User: A glutamine on a strand of the target, touched by two of my nanobody's loops, marks this site. The target is a DUF952 domain-containing protein from Pseudomonadota.

Target: MSKIVFKIVTVREWSKATIDGVYSGSADDRRDGFIHLSAQHQLPGTLEKHFKDKGDLVLIAFEASTLGPELKWEQSRGGDLFPHLYGNLSVSEAMWQRHLQNDENGIPRIEEEWFVC

Starting nanobody: EVQLVESGGGLVQAGGSLRLSCAASGSIADSLILRWYRQAPGKQRELVASILILDVTGYVDSVKGRFTISRDNAENTLYLQMNSLKPEDTAVYYCWDQPNSPTGRSYWGQGTQVTVSS

Backbone model:
């Protein structure tokens, strides 16, 4: 299981979360009943499939152990296990946040150096 | 670590103007979120204005149309232009920074006093 899990949010969503102290999920998360997170290896597919041509995104890192027992690794598309959080993300537990810029194909770019602790 | 130092406060008559500055030791051009807060004696610190990394601004209703948040990346400084000041604007004003950085921490300035006399 990955030690670090990630959420992709808009800058506006994250700004509101920093006021509230918590992030309660996207509209899709609330409909599904849990917050969708990603392991590092799942980010490229998630970004390409769901976040192409978005310009206002932030990648937020969380240590999995701080999220507690509401973090569950559940099978989803392709048989891979994805981290699902049955609760809220606490802003104070964010390890770091990075604004994402798109590459020439409109896919938000991540940098290898961000994932070296 | 980011250090933030506010200046520009003072005593001003109602209807007057002041411009607050917040000088940062680190670059604010890359900050995810920058804000001004204020705290009147005996009250909780309250949000006044925000500016996001893509220059989207927001204001609390009581200051809309009177205050303007801005930044100058060349001077590495956050500003709050305060016009049509009222006695209820009297407070210590603080800047706040959420960096686009390898830390989840946010940073506070030390504050600058604004006093508006009637």
């Amino acid at each position: 299981m990955s030690k670090i899990v990630f959420k992709i949010v808009t800058v506006r969503e994250w700004s509101k979360a920093t006021i509230d102290g918590v992030y309660s999920g996207s509209a899709d998360d609330r409909r599904d009943g849990f917050i969708h997170l990603s392991a590092q290896h799942q980010l490229p597919g998630t970004l390409e499939k769901h976040f192409k041509d978005k310009g206002d995104l932030v990648l937020i890192a969380f240590e999995a152990s701080t999220l507690g027992p509401e973090l569950k690794w559940e099978q989803s598309r392709g048989g891979d296990l994805f981290p699902h959080l049955y609760g809220n993300l606490s802003v104070s537990e964010a390890m770091w946040q990075r604004h994402l810029q798109n590459d020439e194909n409109g896919i938000p770019r991540i940098e290898e150096e961000w994932f070296v602790c | 670590e980011v250090q933030l130092v506010e200046s520009g406060g003072g005593l001003v008559q109602a209807g007057g103007s002041l411009r607050l500055s917040c000088a940062a030791s680190g670059s604010i051009a890359d900050s995810l979120i920058l804000r001004w807060y204020r705290q009147a004696p005996g009250k909780q610190r309250e949000l006044v204005a925000s500016i996001l990394i893509l220059d989207v601004t927001g204001y609390v209703d009581s200051v809309k149309g009177r205050f303007t948040i801005s930044r100058d990346n060349a001077e590495n400084t956050l500003y709050l232009q305060m016009n049509s000041l009222k006695p209820e604007d009297t407070a210590v004003y603080y800047c706040w920074d959420q960096p686009n950085s390898p830390t989840g921490r946010s940073y506070w300035g030390q504050g600058t006093q604004v006093t508006v006399s009637s």

How are its mutants judged?

Expert: Each is compared with the best design so far. Structures and outcomes alike come from computation, not from an assay. Numbering runs sequentially along each chain, without an antibody scheme.

User: In the binder's CDR3, Pro99 and Gly104 make backbone hydrogen bonds to target Gln97 and Met95, respectively. P99R+G104N: good idea or bad idea for binding?

Expert: Bad idea; predicted binding drops sharply. No reliable pose emerges, so the contacts cannot show which mutation is responsible.

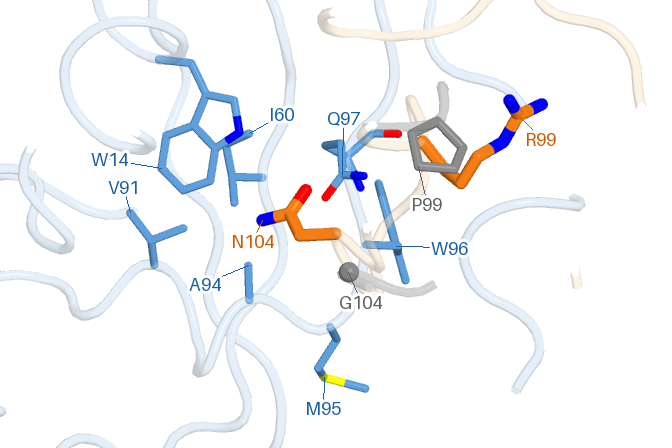
P99R+G104N overlaid on the earlier pose, with old side chains gray, new ones orange and target residues, including Met95 and Gln97, blue. In every panel, a dashed line is a polar contact in that particular model; the discussion ignores those that don't recur across predictions.

User: Binder Asn100 rests against target Arg98 and hydrogen-bonds to the backbone of target His99. Does N100D+G104N disrupt association?

Expert: Yes, modelled association is severely disrupted, with no dependable placement. Both mutants share G104N, but neither isolates it.

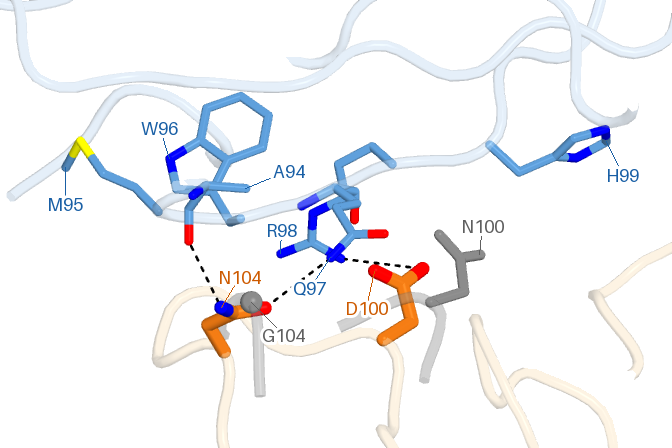
N100D+G104N beside target Met95, Arg98 and His99.

User: In CDR1, Leu32 touches target Val58, Gln97 and His99, while Arg35 hydrogen-bonds to target Ser15 and Thr18 and lies against Ile19. Does binding get worse or better with L32Y+R35K?

Expert: Much worse, the prediction says, and the pose is uncertain. Tyrosine may crowd the strands, and lysine may be unable to reproduce arginine's spread of hydrogen bonds.

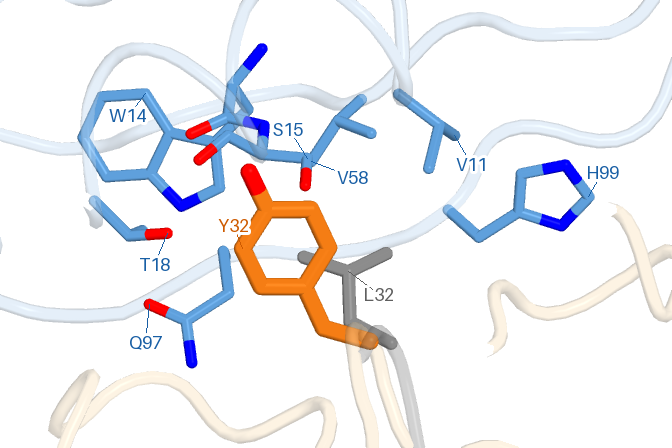
L32Y overlaid on the earlier pose, near target Val58, Gln97 and His99.

User: Gly58 in CDR2 has no stable contact, and Pro99 has its backbone bond to target Gln97. Should I expect G58D+P99R to leave binding intact, or change it?

Expert: Expect a change for the better. Asp58 forms a salt bridge with target Arg12, while Arg99 only grazes target Gln97. Binder Pro102 meets target Trp96, though binder Thr103 and Gly104 lose their backbone bonds. The charge pairing plausibly helps, but is not tested alone. Both mutations carry forward.

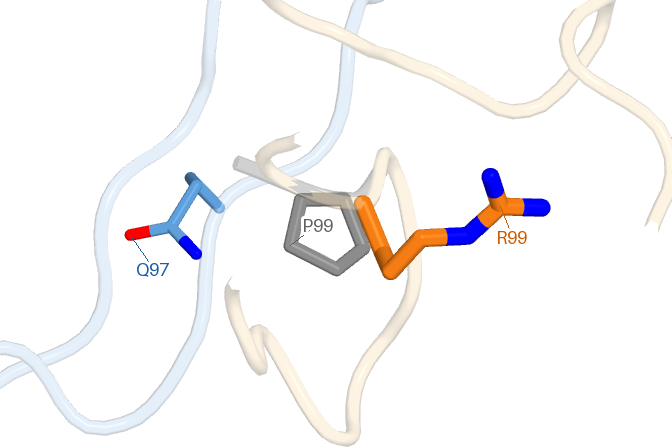
P99R beside target Gln97.

User: Binder Arg35 holds the target helix, and Ile53 in CDR2 touches target Val11 and His99. Does R35N+I53W represent an improvement?

Expert: No, a large predicted regression, without a trustworthy pose. Asparagine may be too short to reach the helix, or tryptophan too bulky for isoleucine's place.

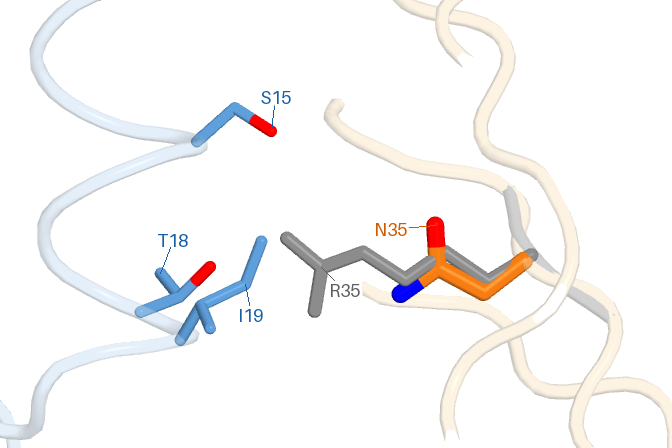
R35N overlaid on the earlier pose, near target Ser15, Thr18 and Ile19.

User: R35Y+P102V replaces the same arginine, plus a CDR3 proline lying against target Trp96 and Arg98. Indicate the direction of any change in binding.

Expert: Downward: computed binding deteriorates greatly, and the binder has no clear placement. Losing arginine's hydrogen bonds or proline's rigidity could be responsible.

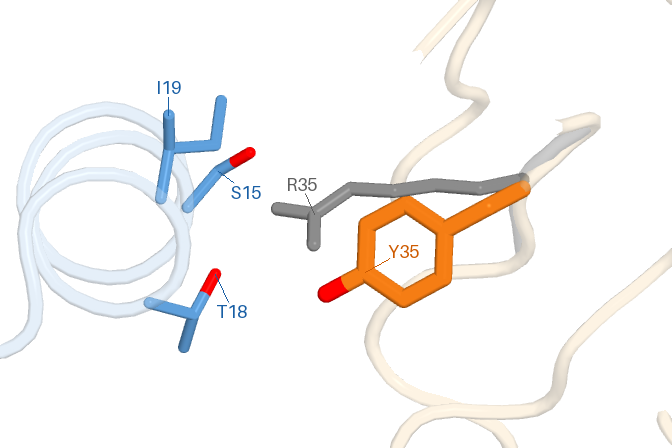
R35Y overlaid on the earlier pose, near target Ser15, Thr18 and Ile19.

User: Leu54 in CDR2 contacts target Asp56 and His99, and Gly104 now just brushes target Gln97. L54G+G104Y: good idea or bad?

Expert: Bad idea; predicted binding drops. Tyr104 lies against target Val91, Ala94 and Gln97 and restores the backbone bond to Met95, but Gly54 hardly reaches target Asp56. The lost leucine packing may outweigh those gains.

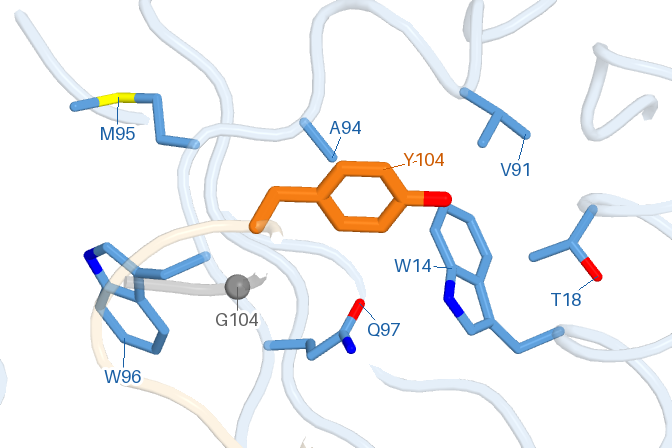
G104Y among target Val91, Ala94, Met95 and Gln97.

User: Ile33 in CDR1 sits against target Ser15, and Thr57 in CDR2 skims target Arg12. Does I33T+T57S disrupt association?

Expert: Yes, strongly, in the prediction. Thr33 scarcely meets target Ser15, and Ser57 has no lasting contact. Binder Gln98 loses a hydrogen bond to target Trp14, and binder Pro102 leaves target Trp96. Isoleucine's bulk may help seat the neighbouring CDR3.

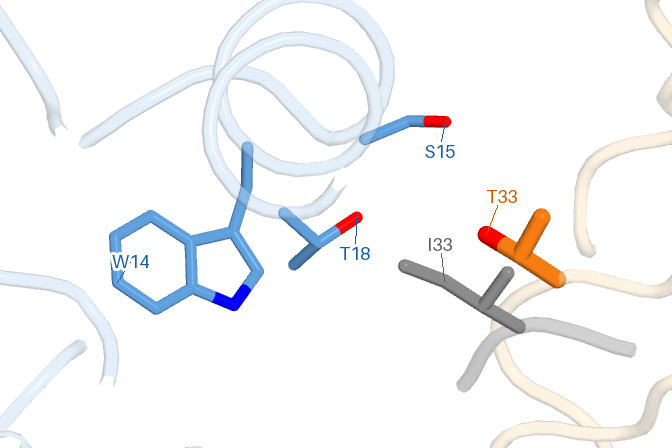
I33T beside target Trp14, Ser15 and Thr18.

User: Val56 in CDR2 only grazes target Arg12, as Gly104 does target Gln97. Is binding worse or better with V56I+G104N?

Expert: Better, as modelled, and both mutations carry forward. Ile56 packs against target Arg12. Asn104 hydrogen-bonds to the target backbone at Val91 and Ala94 and pairs backbone to backbone with Met95, while binder Thr103 regains its bond to target Gln97. An amide seems to suit this exposed backbone, although the earlier G104N mutants suggest that context matters.

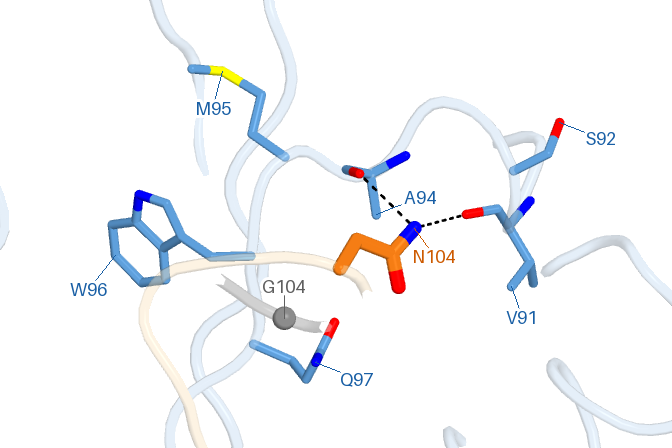
G104N beside target Val91, Ala94 and Met95.

User: Leu32 now touches target Val11, Val58 and Gln97, and Leu54 target Asp56 and His99. Should I expect L32I+L54R to leave binding intact, or change it?

Expert: Expect it to stay intact; neither mutation is kept. Ile32 retains target Val58 and Gln97, and Arg54 meets target Asp56 without forming a salt bridge. Broadly similar packing probably explains the tie.

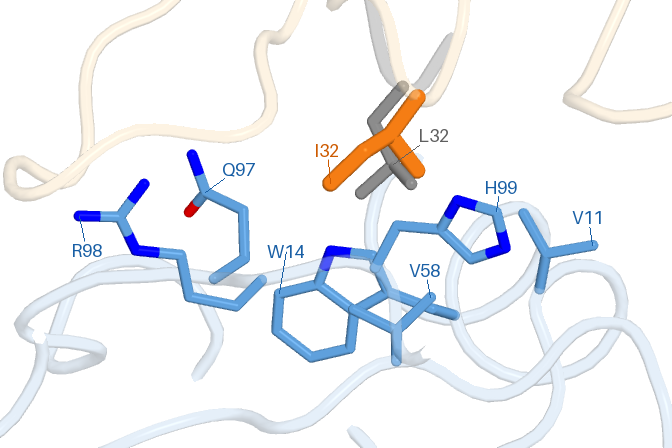
L32I among target Val11, Val58 and Gln97.

User: Ile56 leans on target Arg12, and Asn100 still engages target Arg98 and the His99 backbone. Is I56V+N100D an improvement?

Expert: No; predicted binding is neither better nor worse, so the best design so far stands. Asp100 trades the backbone bond for a salt bridge with target Arg98, while Val56 nearly loses target Arg12. Gains and losses may cancel.

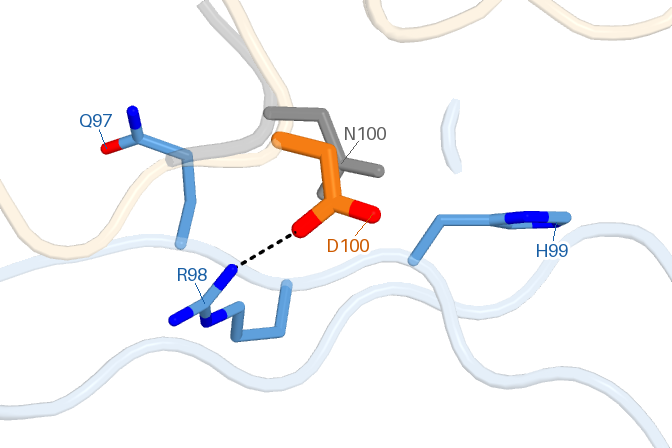
N100D beside target Gln97, Arg98 and His99.

User: Thr103 bonds through its backbone to target Gln97, and Asn104 to target Val91, Ala94 and Met95. For T103S+N104Y, which way does binding move, if at all?

Expert: No real change is predicted, and the pair is not kept. Ser103 makes only glancing contacts. Tyr104 keeps the backbone pairing with target Met95, and its packing against Val91, Ala94 and Gln97 may compensate for the lost hydrogen bonds.

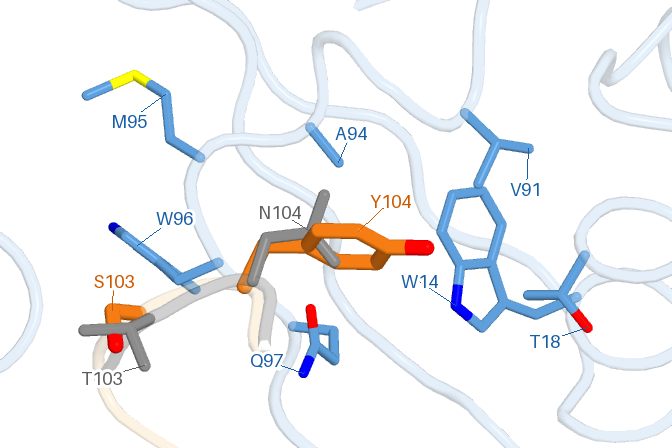
T103S+N104Y near target Val91, Ala94, Met95 and Gln97.

User: Ile53 contacts target Val11 and His99, and Ser101 in CDR3 pairs its backbone with that of target Gln97. I53D+S101D: good idea or bad?

Expert: Bad idea; computed binding falls steeply. Asp53 hydrogen-bonds to target His99 but leaves Val11, and Asp101 loses the backbone pairing. CDR2 also sheds contacts with target Arg12 and Asp56. A charge probably suits isoleucine's partly nonpolar patch poorly, though either mutation could contribute.

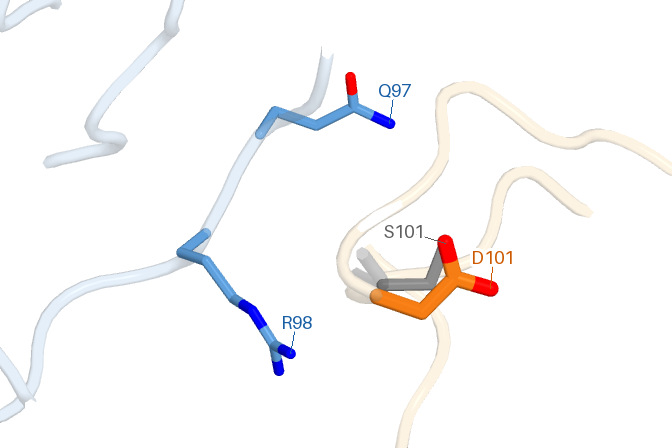
S101D beside target Gln97 and Arg98.

User: Asn100 engages target Arg98 and His99, and Thr103 target Gln97. Does N100S+T103V disrupt association?

Expert: No, predicted association is promoted, and both mutations carry forward. Ser100 and Val103 keep their predecessors' contacts. Binder Leu32, Leu54 and Pro102 gain target His99, Gly55 and Arg98, respectively, while binder Leu32 and Ile56 lose their packing against target Val11 and Arg12. The loops may settle more comfortably, but the contacts offer no clear explanation.

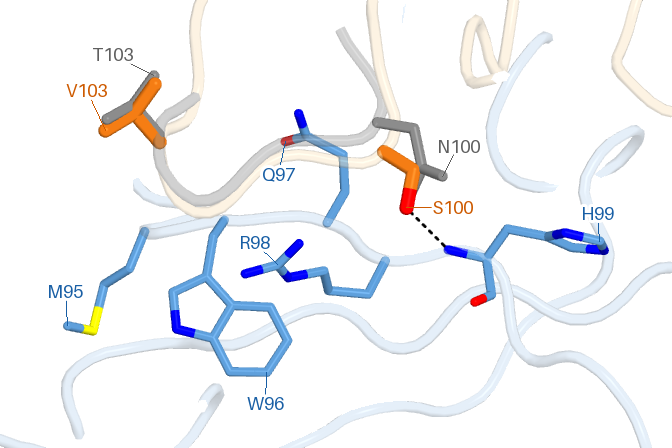
N100S+T103V along the target strand from Met95 to His99.

User: Arg35 still bonds to target Ser15 and Thr18, and Ser101 to the backbone of target Gln97. Does binding get worse or better with R35H+S101P?

Expert: Far worse, by prediction, with no credible pose. Histidine lacks arginine's reach, and proline has no backbone amide hydrogen to donate; either could matter.

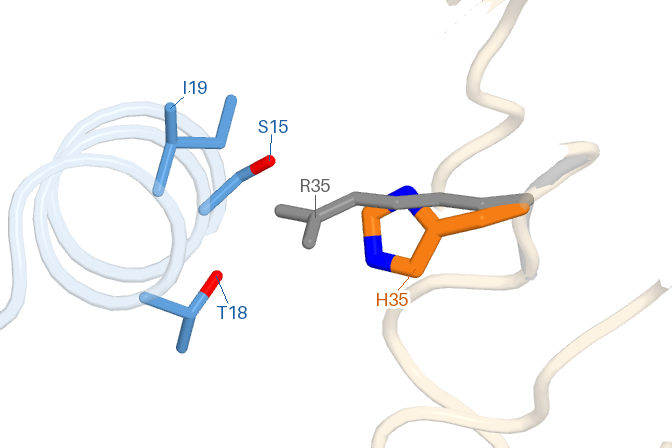
R35H overlaid on the earlier pose, near target Ser15, Thr18 and Ile19.

User: Leu54 rests on the target loop at Gly55 and Asp56, while Asp58 now only brushes target Arg12. Should I expect L54F+D58A to leave binding intact, or change it?

Expert: Expect a large change for the worse. The pose is unresolved, so reasons are tentative: phenylalanine may fit the loop badly, or removing the negative charge may weaken attraction to target Arg12.

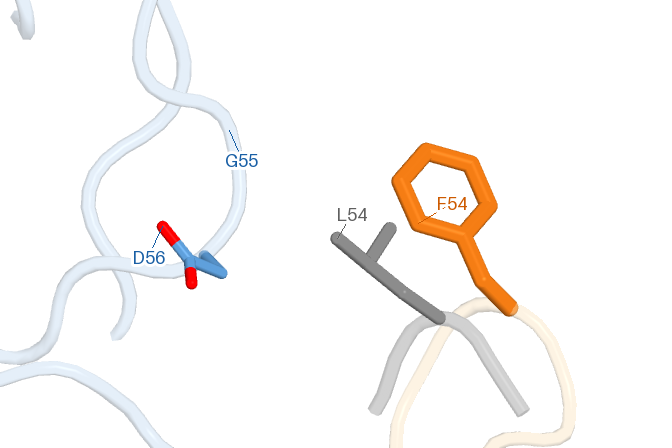
L54F overlaid on the earlier pose, near target Gly55 and Asp56.

User: Binder Arg99 now bonds through its backbone to target Gln97, and Ser100 engages target Arg98 and the His99 backbone. Does R99Q+S100F represent an improvement?

Expert: No, a major regression in modelled binding. Gln99 keeps its bond, but Phe100 lies against target Arg98 and His99 without serine's hydrogen bond. Binder Gln98, Pro102 and Val103 also lose contacts, suggesting that the ring displaces CDR3.

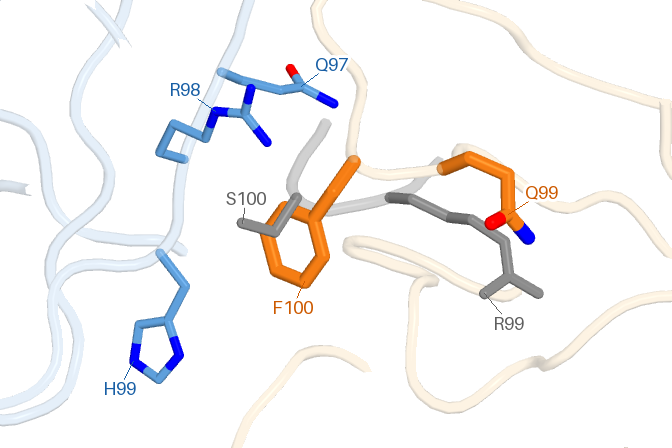
R99Q+S100F beside target Gln97, Arg98 and His99.

User: L52Y+S100H changes that serine again, along with a CDR2 leucine touching target Val11, Arg12 and Ser15. Indicate the direction of any change.

Expert: Steeply downward in the prediction, with no convincing placement. Both mutations introduce rings where space may be limited.

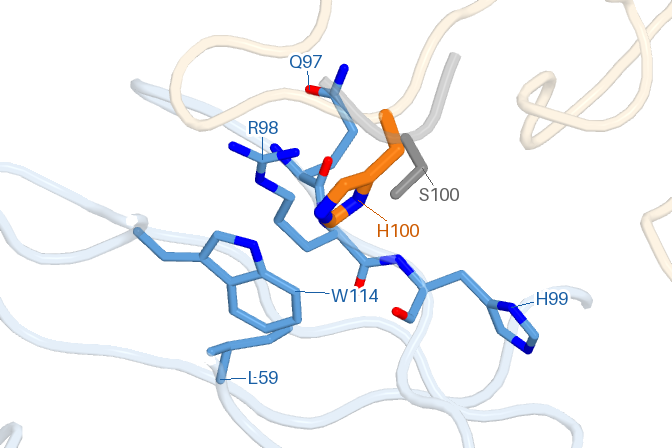
S100H overlaid on the earlier pose, near target Gln97, Arg98 and His99.

User: Ile53 sits against target Val11 and His99, and Pro102 against target Arg98. I53D+P102D: good idea or bad?

Expert: Bad idea; predicted binding drops heavily. Asp53 loses target Val11 and lies near the likewise negative Asp56, which probably repels it. Asp102 only skims the target strand, and binder Leu54 leaves target Gly55.

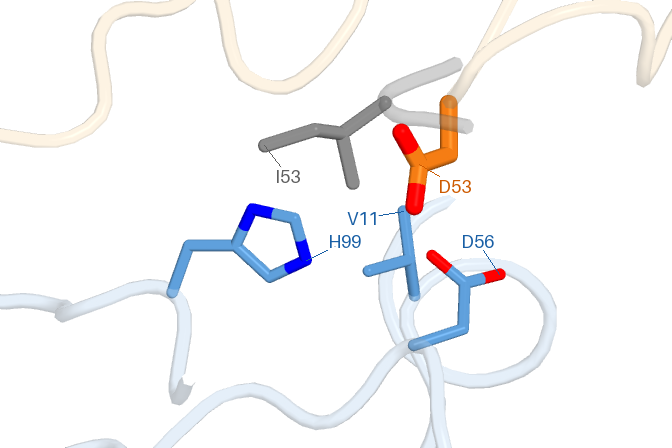
I53D among target Val11, Asp56 and His99.

User: Which design comes out best overall?

Expert: The one carrying V56I+G58D+P99R+N100S+T103V+G104N. It is predicted to bind far better than the start, with a confidently modelled interface.

Final nanobody: EVQLVESGGGLVQAGGSLRLSCAASGSIADSLILRWYRQAPGKQRELVASILILDITDYVDSVKGRFTISRDNAENTLYLQMNSLKPEDTAVYYCWDQRSSPVNRSYWGQGTQVTVSS

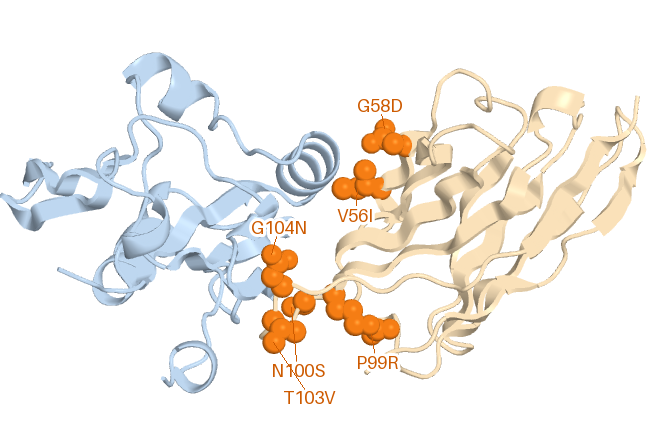
The final complex, with the target pale blue, the binder pale orange and side chains that differ from the start as orange spheres.

User: What does this target want from a binder?

Expert: Mutations come in pairs here, so single-position preferences are inferences. Along the target helix, the predictions favor binder Arg35 for hydrogen bonds to target Ser15 and Thr18, with aliphatic packing from binder Ile33, Leu52 and Ile53. They also favor aliphatic side chains at binder positions 32 and 56, and an acid at 58 near target Arg12. Leucine suits binder position 54, where arginine appears tolerated.

Along the target strand from Met95 to His99, they favor a CDR3 that makes backbone hydrogen bonds, especially around target Gln97. The favored loop has a small polar residue at 100, Ser101, Pro102 and Val103, with asparagine or possibly tyrosine at 104.

The predictions argue against replacing binder Arg35, shrinking Ile33, putting an acid at 53 or glycine at 54, and introducing rings at 32, 52, 53, 54 or 100.